Designing a minibinder against an actinomycete flavodoxin

The site on this flavodoxin from Actinomycetes posed a mixed chemical problem. Exposed valine, leucine and phenylalanine side chains lay among arginines, lysines and a histidine-bearing loop, so a binder had to cover greasy surface while accommodating the charged groups beside it.

The target sequence was: MRILVVFESMFGATEEVAKAIGKGLAGAASPEVVNVDEAPRDLTGVGLLVVGGPTHVHGMSRRATRKSAADQVDYPTRSRTGVREWLDSLDEVPAKLAAAAFDTRIDKPRVFTGAASLGVAKRLRRHGCRLVLPAESFFVGTESIDAGPEPGEPERAEAWGAALGAALVRAGS

The starting design, a helical minibinder of 64 residues, was: MTPLEKMINLLQEYGDVPEDPELIEEAKALIKKYGEKKLFKMLKKFIKFQGLEEKYKDELKEAQ

Folding the sequences together gives this model.
């Protein structure tokens, strides 16, 4: 079974979360953890698809919000495109593909911040995917634009990855 | 619809999740906890922190 974890990350926090999720999934099989910039558009043979990105202005990033973020630093951001565009570009999605959605955001109520994983989950459902767990948020610090995951969040992401693997086995691979 | 409810709806639409039932229930719980007036003040503060004042200028003005 092929497991694919697709992430969008501006400054590294979401990438770190994605890698921790992959570590949690790495039971019997090695997941592919890929930057959205290099993610395949043909998902033939994928048995689990996990997609996540940072929360920008109430949702998944948009070209303008990515530009705004990139303009705040003098180095290239980790991802140049976004999960919104990638999800909208998908060619071949296996029927009822097992999937999950995650995001990163600051630790404030979702009513204030939004959660990109809700938009990701909606698009996965529109592609006919079967969501194996509710959409999940992982919290990042606010001390700087490149603040990483809050303490304990990488461990929680790893545990969530293990839970995805367990949920997939129960659904009968 | 109150100015708070209008602003919450606009934020959900921008986030591609209009009428999301979990977000609606979370909004109701926050309204019960803080009241509409205080919650709207907190939300306005957050909007200013995010630099979004111009985008939501009309909704912020209705609360005045």
């Amino acid at each position: 079974m092929r497991i694919l974890v697709v992430f969008e990350s501006m400054f590294g926090a979401t990438e770190e979360v994605a890698k921790a999720i992959g570590k949690g999934l790495a039971g019997a099989a090695s997941p592919e953890v890929v930057n959205v910039d290099e993610a395949p558009r043909d998902l033939t043979g994928v048995g689990l698809l996990v997609v996540g990105g940072p929360t920008h202005v109430h949702g998944m990033s948009r070209r303008a919000t990515r530009k705004s973020a990139a303009d705040q630093v003098d180095y290239p951001t980790r991802s140049r495109t976004g999960v919104r565009e990638w999800l909208d570009s998908l060619d071949e999605v296996p029927a009822k593909l097992a999937a999950a959605a995650f995001d990163t955001r600051i630790d404030k109520p979702r009513v204030f911040t939004g959660a990109a994983s809700l938009g990701v989950a909606k698009r996965l459902r529109r592609h006919g995917c079967r969501l194996v767990l509710p959409a999940e948020s992982f919290f990042v610090g606010t001390e700087s634009i490149d603040a990483g995951p809050e303490p304990g969040e990488p461990e929680r992401a790893e545990a969530w990855g293990a839970a995805l693997g367990a949920a997939l086995v129960r659904a009968g691979s | 619809m109150t100015p708070l409810e209008k602003m919450i709806n606009l934020l959900q639409e921008y986030g591609d999740v209009p009428e999301d039932p979990e977000l609606i229930e979370e909004a109701k719980a926050l309204i019960k906890k803080y009241g509409e007036k205080k919650l709207f003040k907190m939300l306005k503060k957050f909007i200013k922190f995010q630099g979004l004042e111009e985008k939501y200028k009309d909704e912020l003005k209705e609360a005045q």

All structures and outcomes described here were predicted by a model, and none was measured in an experiment. Each candidate was made from the running best, initially the starting design, and compared with it.

The first candidate changed Val17 to Phe, in the binder loop after helix 1, where the valine had rested against target Leu118. It ranked worse and was set aside. The model could not place the mutant on the target with confidence, so its contacts offered no explanation, although an aromatic ring may have been too bulky for the space.

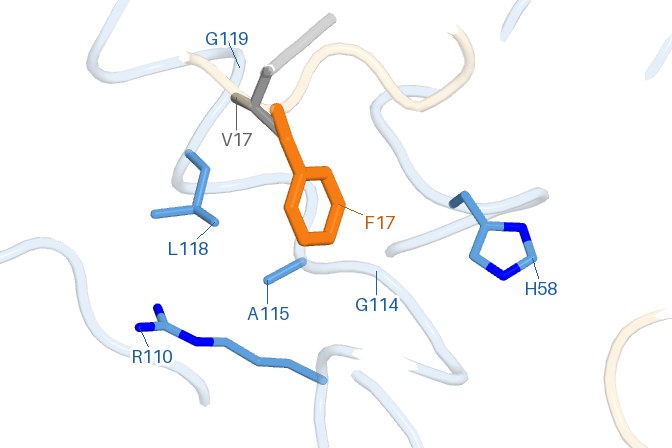
Val17 to Phe, with the old side chain in gray, the new one in orange and target residues, including His58, Arg110 and Leu118, in blue. Throughout, dashed lines are the polar contacts of just the one model drawn; only those that persist from model to model count as bonds in the text.

In binder helix 2, Glu26 to Ile replaced a residue that formed a salt bridge with target Arg110. This candidate was far inferior by the score, and no reliable bound arrangement emerged. A branched hydrocarbon was probably a poor substitute for a flexible polar side chain beside the arginine.

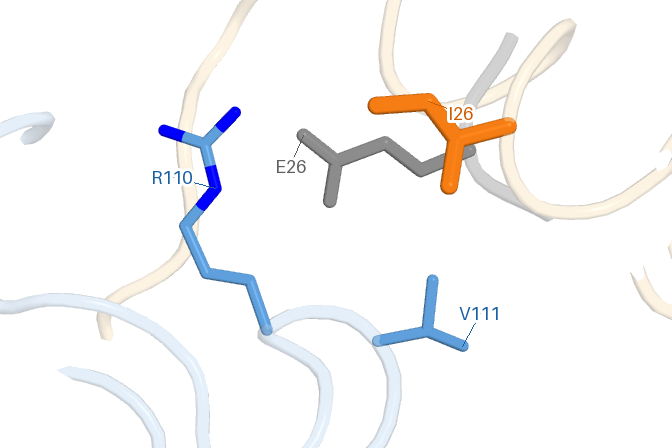
Glu26 to Ile, laid onto the earlier design's pose, with target Arg110 and Val111.

Gly15 to Glu added a side chain at the end of binder helix 1, where the glycine only grazed target His58, Gly59 and Gly119. The mutant ranked far worse. Its position on the target was uncertain, but a plausible reading was that the binder passed too close to the target loop here to admit a long side chain.

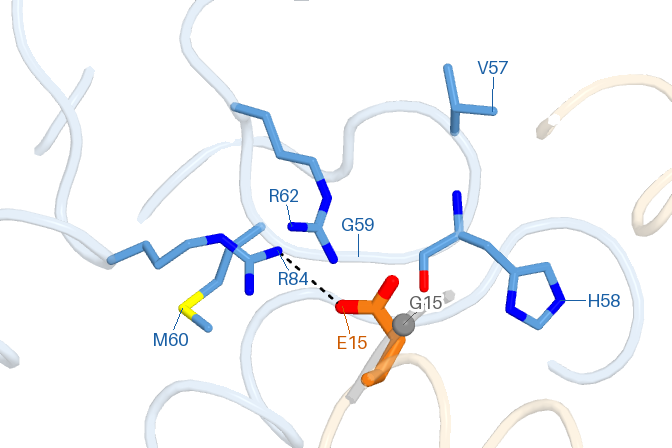
Gly15 to Glu, shown with target residues including His58, Gly59, Arg62 and Arg84.

Gly15 to Ser altered the same lightly touching position. The two designs ranked about level, and glycine stayed. Ser15 just brushed target His58. Binder Asp16 gained a hydrogen bond to the backbone of target Met60 and contact with Gly119, and binder Val17 reached target Lys122. In exchange, the binder lost the Asp16 salt bridge to target Arg123, along with the packing of its Tyr14 and Leu52 against target Arg62 and Val57, respectively. Serine seemed small enough to fit, with gains and losses roughly cancelling.

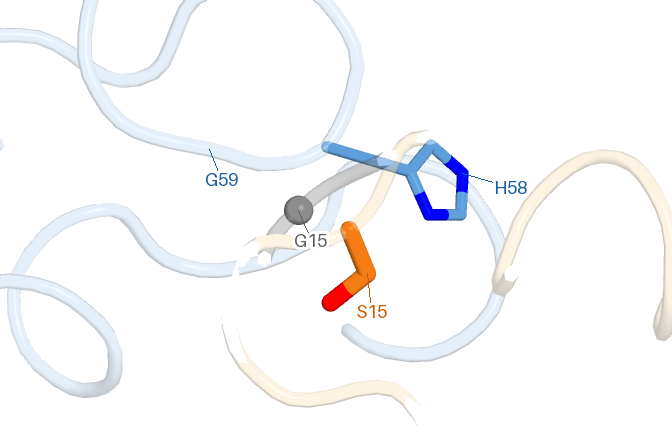
Gly15 to Ser, beside target His58 and Gly59.

Gln12 to Asn shortened a side chain in binder helix 1 that had only marginal contact with target His58. By the score, the result was inferior to the running best. No dependable complex was predicted, and so faint an original contact did not explain the decline. Asparagine's weaker preference for helices may have contributed.

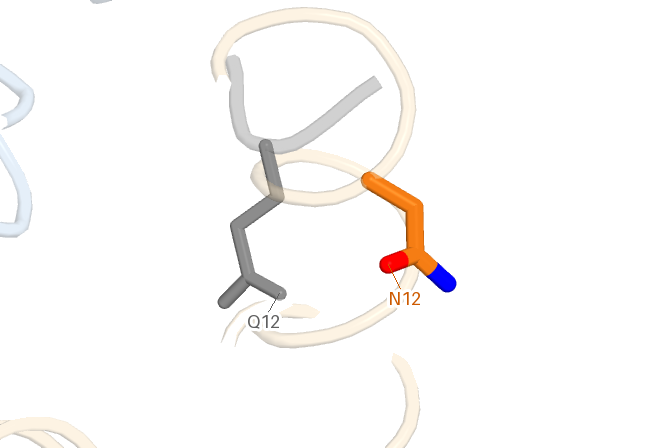
Gln12 to Asn, with no target residue near enough to be drawn.

Glu26 to Pro returned to the helix 2 partner of target Arg110. It ranked worse, and the model found no convincing placement for it. Proline offered the arginine no polar side chain and, lacking a backbone amide hydrogen, may also have disturbed the helix.

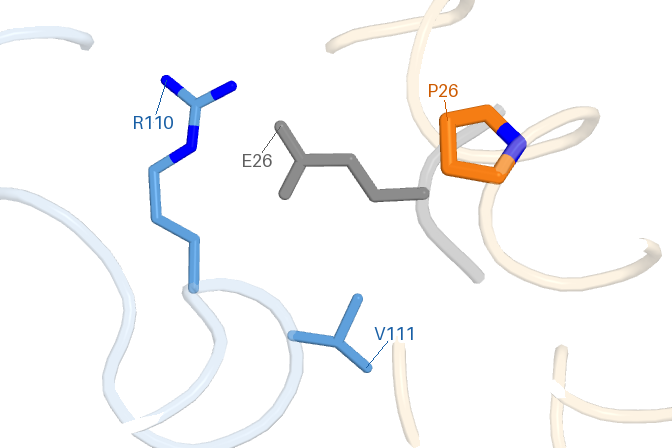
Glu26 to Pro, laid onto the earlier design's pose, with target Arg110 and Val111.

Another candidate changed binder Glu26 to Tyr, exchanging the carboxylate that paired with target Arg110 for a phenol. It fell far below the running best in rank, with no trustworthy bound structure. Despite its hydroxyl, the large, rigid ring was probably unable to stand in for a slender polar side chain.

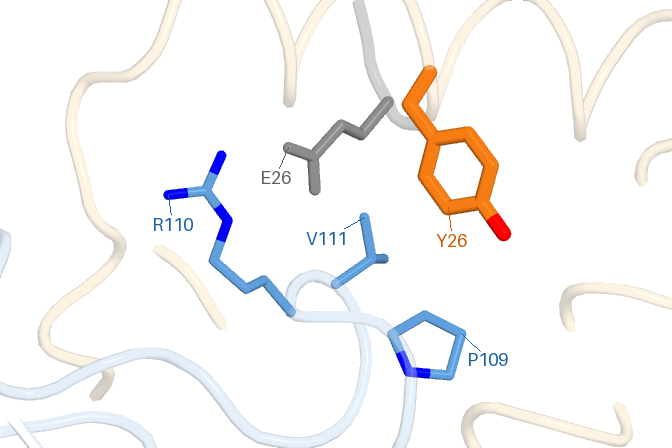
Glu26 to Tyr, laid onto the earlier design's pose, with target Pro109, Arg110 and Val111.

Near the start of binder helix 1, Leu4 to Phe enlarged a residue that had no consistent contact with the target. This candidate ranked better and became the running best. Phe4 lay against target Phe112, and binder Leu23 gained contact with target Val111, while packing was lost between binder Tyr14 and target Arg62 and between binder Phe46 and target Ile106. The ring probably extended the binder's hydrophobic face to exposed surface that leucine had not reached.

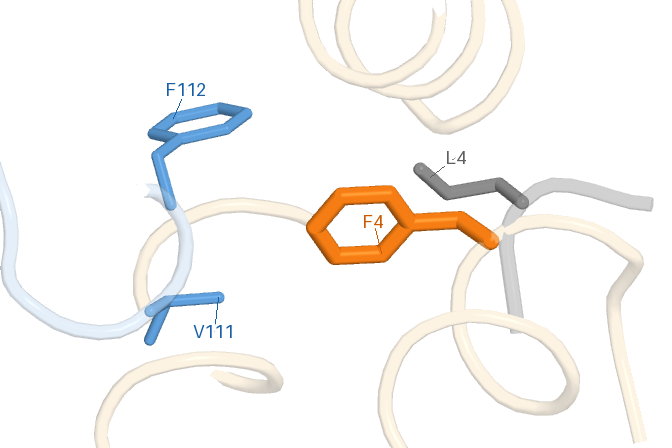
Leu4 to Phe, with target Val111 and Phe112.

With Phe4 carried forward, Leu43 to Val shortened a residue in binder helix 3 that pressed against target Phe112. The score placed it as far inferior. Val43 scarcely reached that ring, and binder Leu23 lost its contact with target Leu118. Leucine's length appeared necessary to complete the pocket around Phe112, and valine's lower helix propensity may have added to the cost.

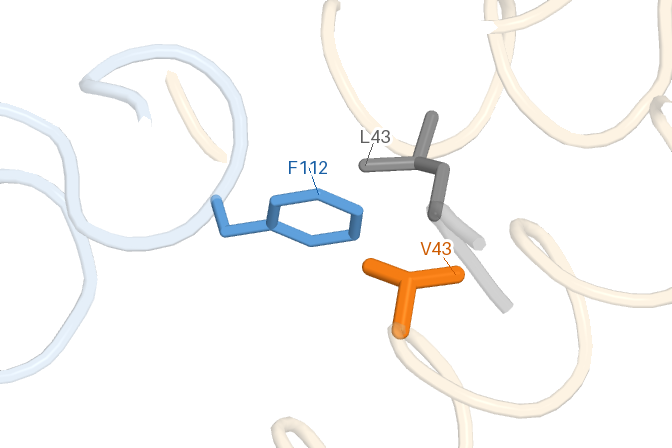
Leu43 to Val, with target Phe112.

Asp20 to Pro changed a residue in the loop between binder helices 1 and 2 that had only skimmed target Leu118. The candidate ranked worse. Proline did settle against Leu118, but the backbone hydrogen bond between binder Leu11 and target His58 disappeared, as did the salt bridges from binder Asp16 to target Arg62 and from binder Glu22 to target Arg110. The rigid ring may have reshaped the loop unfavorably, though the contacts alone did not establish the cause.

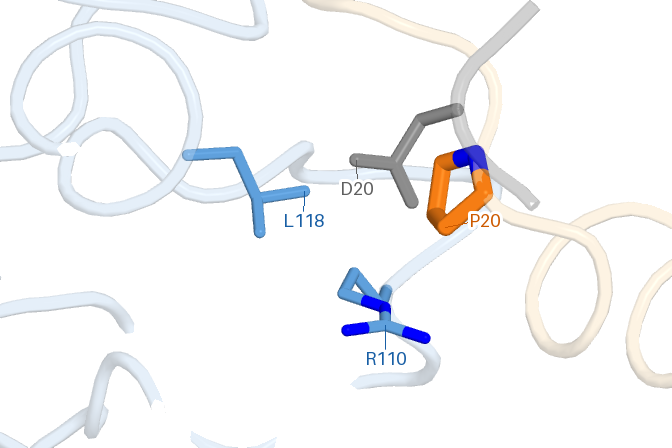
Asp20 to Pro, with target Arg110 and Leu118.

Gly15 to Thr placed a branched side chain at the end of binder helix 1, where glycine lightly touched target His58 and Gly59. It proved far inferior by the score and could not be positioned reliably. Since serine had been tolerated and glutamate had not, the simplest inference was a tight size limit that threonine's extra methyl group already exceeded.

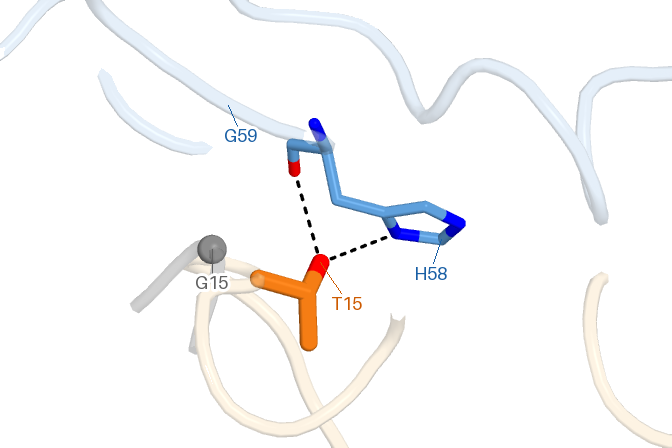
Gly15 to Thr, beside target His58 and Gly59.

One position earlier in the binder, Tyr14 to Gln replaced a residue that leaned on target Val57 and made a backbone hydrogen bond with target Arg62. The mutant ranked far worse, and its binding mode was left unresolved. Glutamine could in principle have kept a backbone hydrogen bond, so the missing aromatic surface was the likelier cause.

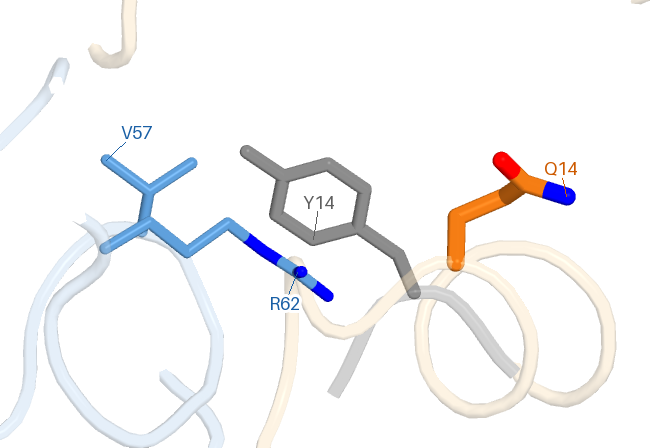
Tyr14 to Gln, laid onto the earlier design's pose, with target Val57 and Arg62.

Glu26 to Gln removed the charge from the binder helix 2 residue that by then both packed against and formed a salt bridge with target Arg110. The ranking was essentially unchanged, and glutamate was retained. Gln26 made only glancing contact with target Arg110 and Val111. Binder Tyr14 gained packing against target Arg62 and Thr65, and binder Gly15 gained a backbone hydrogen bond with target Arg84. The hydrogen bond and salt bridges lost with Asp20 to Pro were lost here too, so their absence did not always bring a penalty. Set against isoleucine, proline and tyrosine, glutamine suggested that position 26 needed a flexible polar side chain more than a negative charge.

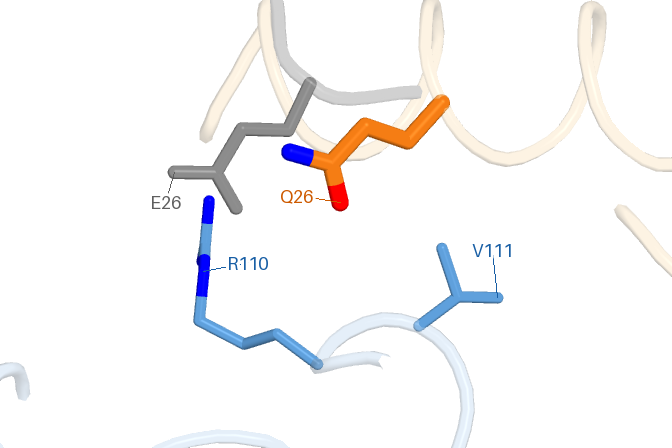
Glu26 to Gln, with target Arg110 and Val111.

Asp16 to Asn made the same acid-to-amide exchange in the binder loop, where aspartate formed salt bridges with target Arg62, Arg84 and Arg123 and a backbone hydrogen bond with Lys122. This candidate ranked far worse, and the model gave it no credible position on the target. Because asparagine is nearly the same size, the result pointed to the charge, which probably anchored the loop among the clustered arginines.

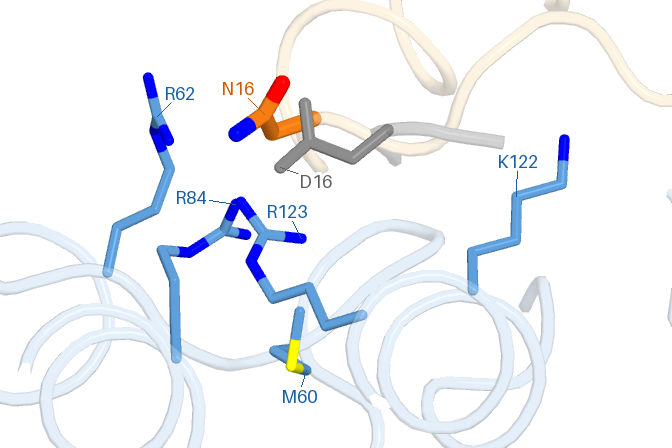
Asp16 to Asn, with target Met60, Arg62, Arg84, Lys122 and Arg123.

Ile8 to Val trimmed one carbon from a residue in binder helix 1 that sat against target Val111. Far superior by the score, it became the running best. Val8 kept that contact, while binder Gln50 in helix 3 gained hydrogen bonds to target His58 and the backbone of target Phe112. Binder Leu11 gave up its backbone hydrogen bond with His58. The smaller side chain may have let the helices settle so that Gln50 could reach its partners, which would make the benefit largely indirect.

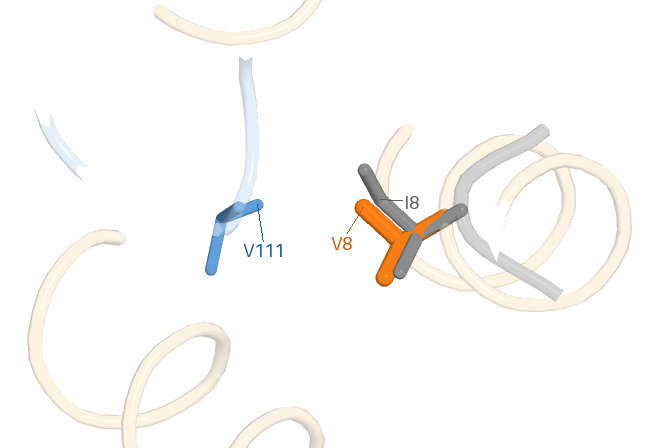
Ile8 to Val, with target Val111.

On the design carrying Phe4 and Val8, Leu23 to Ile moved the branch point of a binder helix 2 side chain that contacted target Arg110, Val111 and Leu118. It ranked better and was carried forward. Ile23 stayed against Arg110 and Leu118 but no longer packed against Val111. With nothing gained, the contacts did not explain the improvement, and a subtly better shape match remained only a possibility.

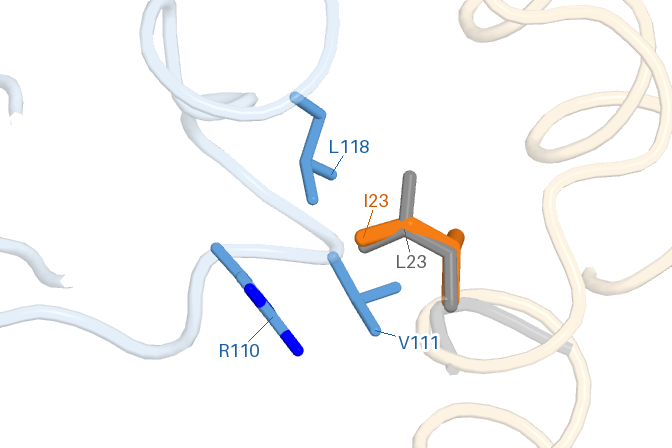
Leu23 to Ile, with target Arg110, Val111 and Leu118.

Ile23 to Phe put an aromatic ring at that same binder position, where isoleucine met target Arg110 and Leu118. The result ranked far worse, and isoleucine stayed. Phe23 kept contact with Arg110 and reached target His58 and Val111, but left Leu118. Binder Asp16 lost its salt bridge to target Arg62, and binder Glu26 no longer packed against Arg110. The ring was probably too large for the space beside Leu118 and shifted the surrounding interface.

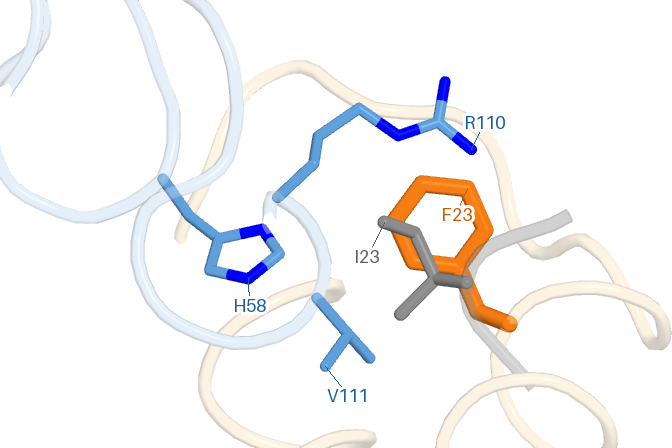
Ile23 to Phe, with the old binder laid onto the new pose and target His58, Arg110 and Val111 shown.

The best design overall combined Leu4 to Phe, Ile8 to Val and Leu23 to Ile. It ranked far better than the starting design, and its interface was predicted with confidence.

Its sequence was: MTPFEKMVNLLQEYGDVPEDPEIIEEAKALIKKYGEKKLFKMLKKFIKFQGLEEKYKDELKEAQ

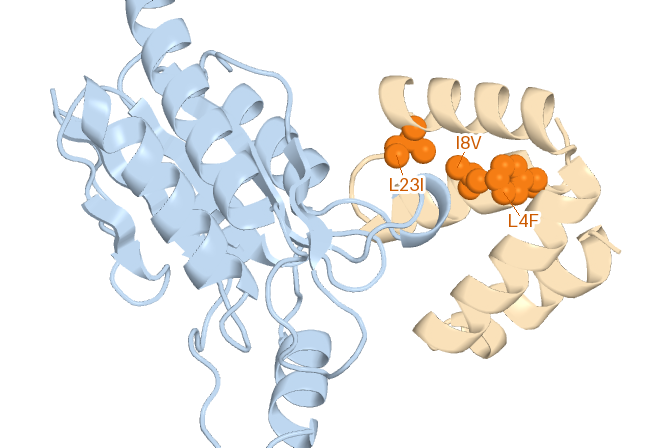
The whole final complex, with the target in pale blue, the binder in pale orange and the side chains that differ from the start as orange spheres.

The predictions favored a closely fitted hydrophobic face over target Val111 and Phe112. Binder Val8, Ala27 and Leu30 covered the valine, Leu39, Met42, Leu43 and Phe46 surrounded the phenylalanine, and Phe4 spanned both. Binder Val17 and Ile23 covered target Leu118. The preferred size depended on the position: an aromatic ring at 4, valine at 8 and 17, isoleucine at 23 and the full reach of leucine at 43. Along the target loop, binder Tyr14 and Leu52 rested on Val57, and binder Leu11 on His58.

Around that face, the predictions favored a negative charge at binder position 16, facing target Arg62, Arg84 and Arg123, with glycine or serine beside it at 15. Binder Glu22 and Glu26 paired with target Arg110, although glutamine served about as well at 26. Binder Gln50, never itself mutated, supplied hydrogen bonds to target His58 and the Phe112 backbone. The binder changes that the predictions disfavored were neutralizing Asp16, placing glutamate or threonine at 15, introducing phenylalanine at 17 or 23, replacing the Tyr14 ring with an amide, shortening Gln12 or Leu43, putting proline at 20, and using isoleucine, proline or tyrosine at 26.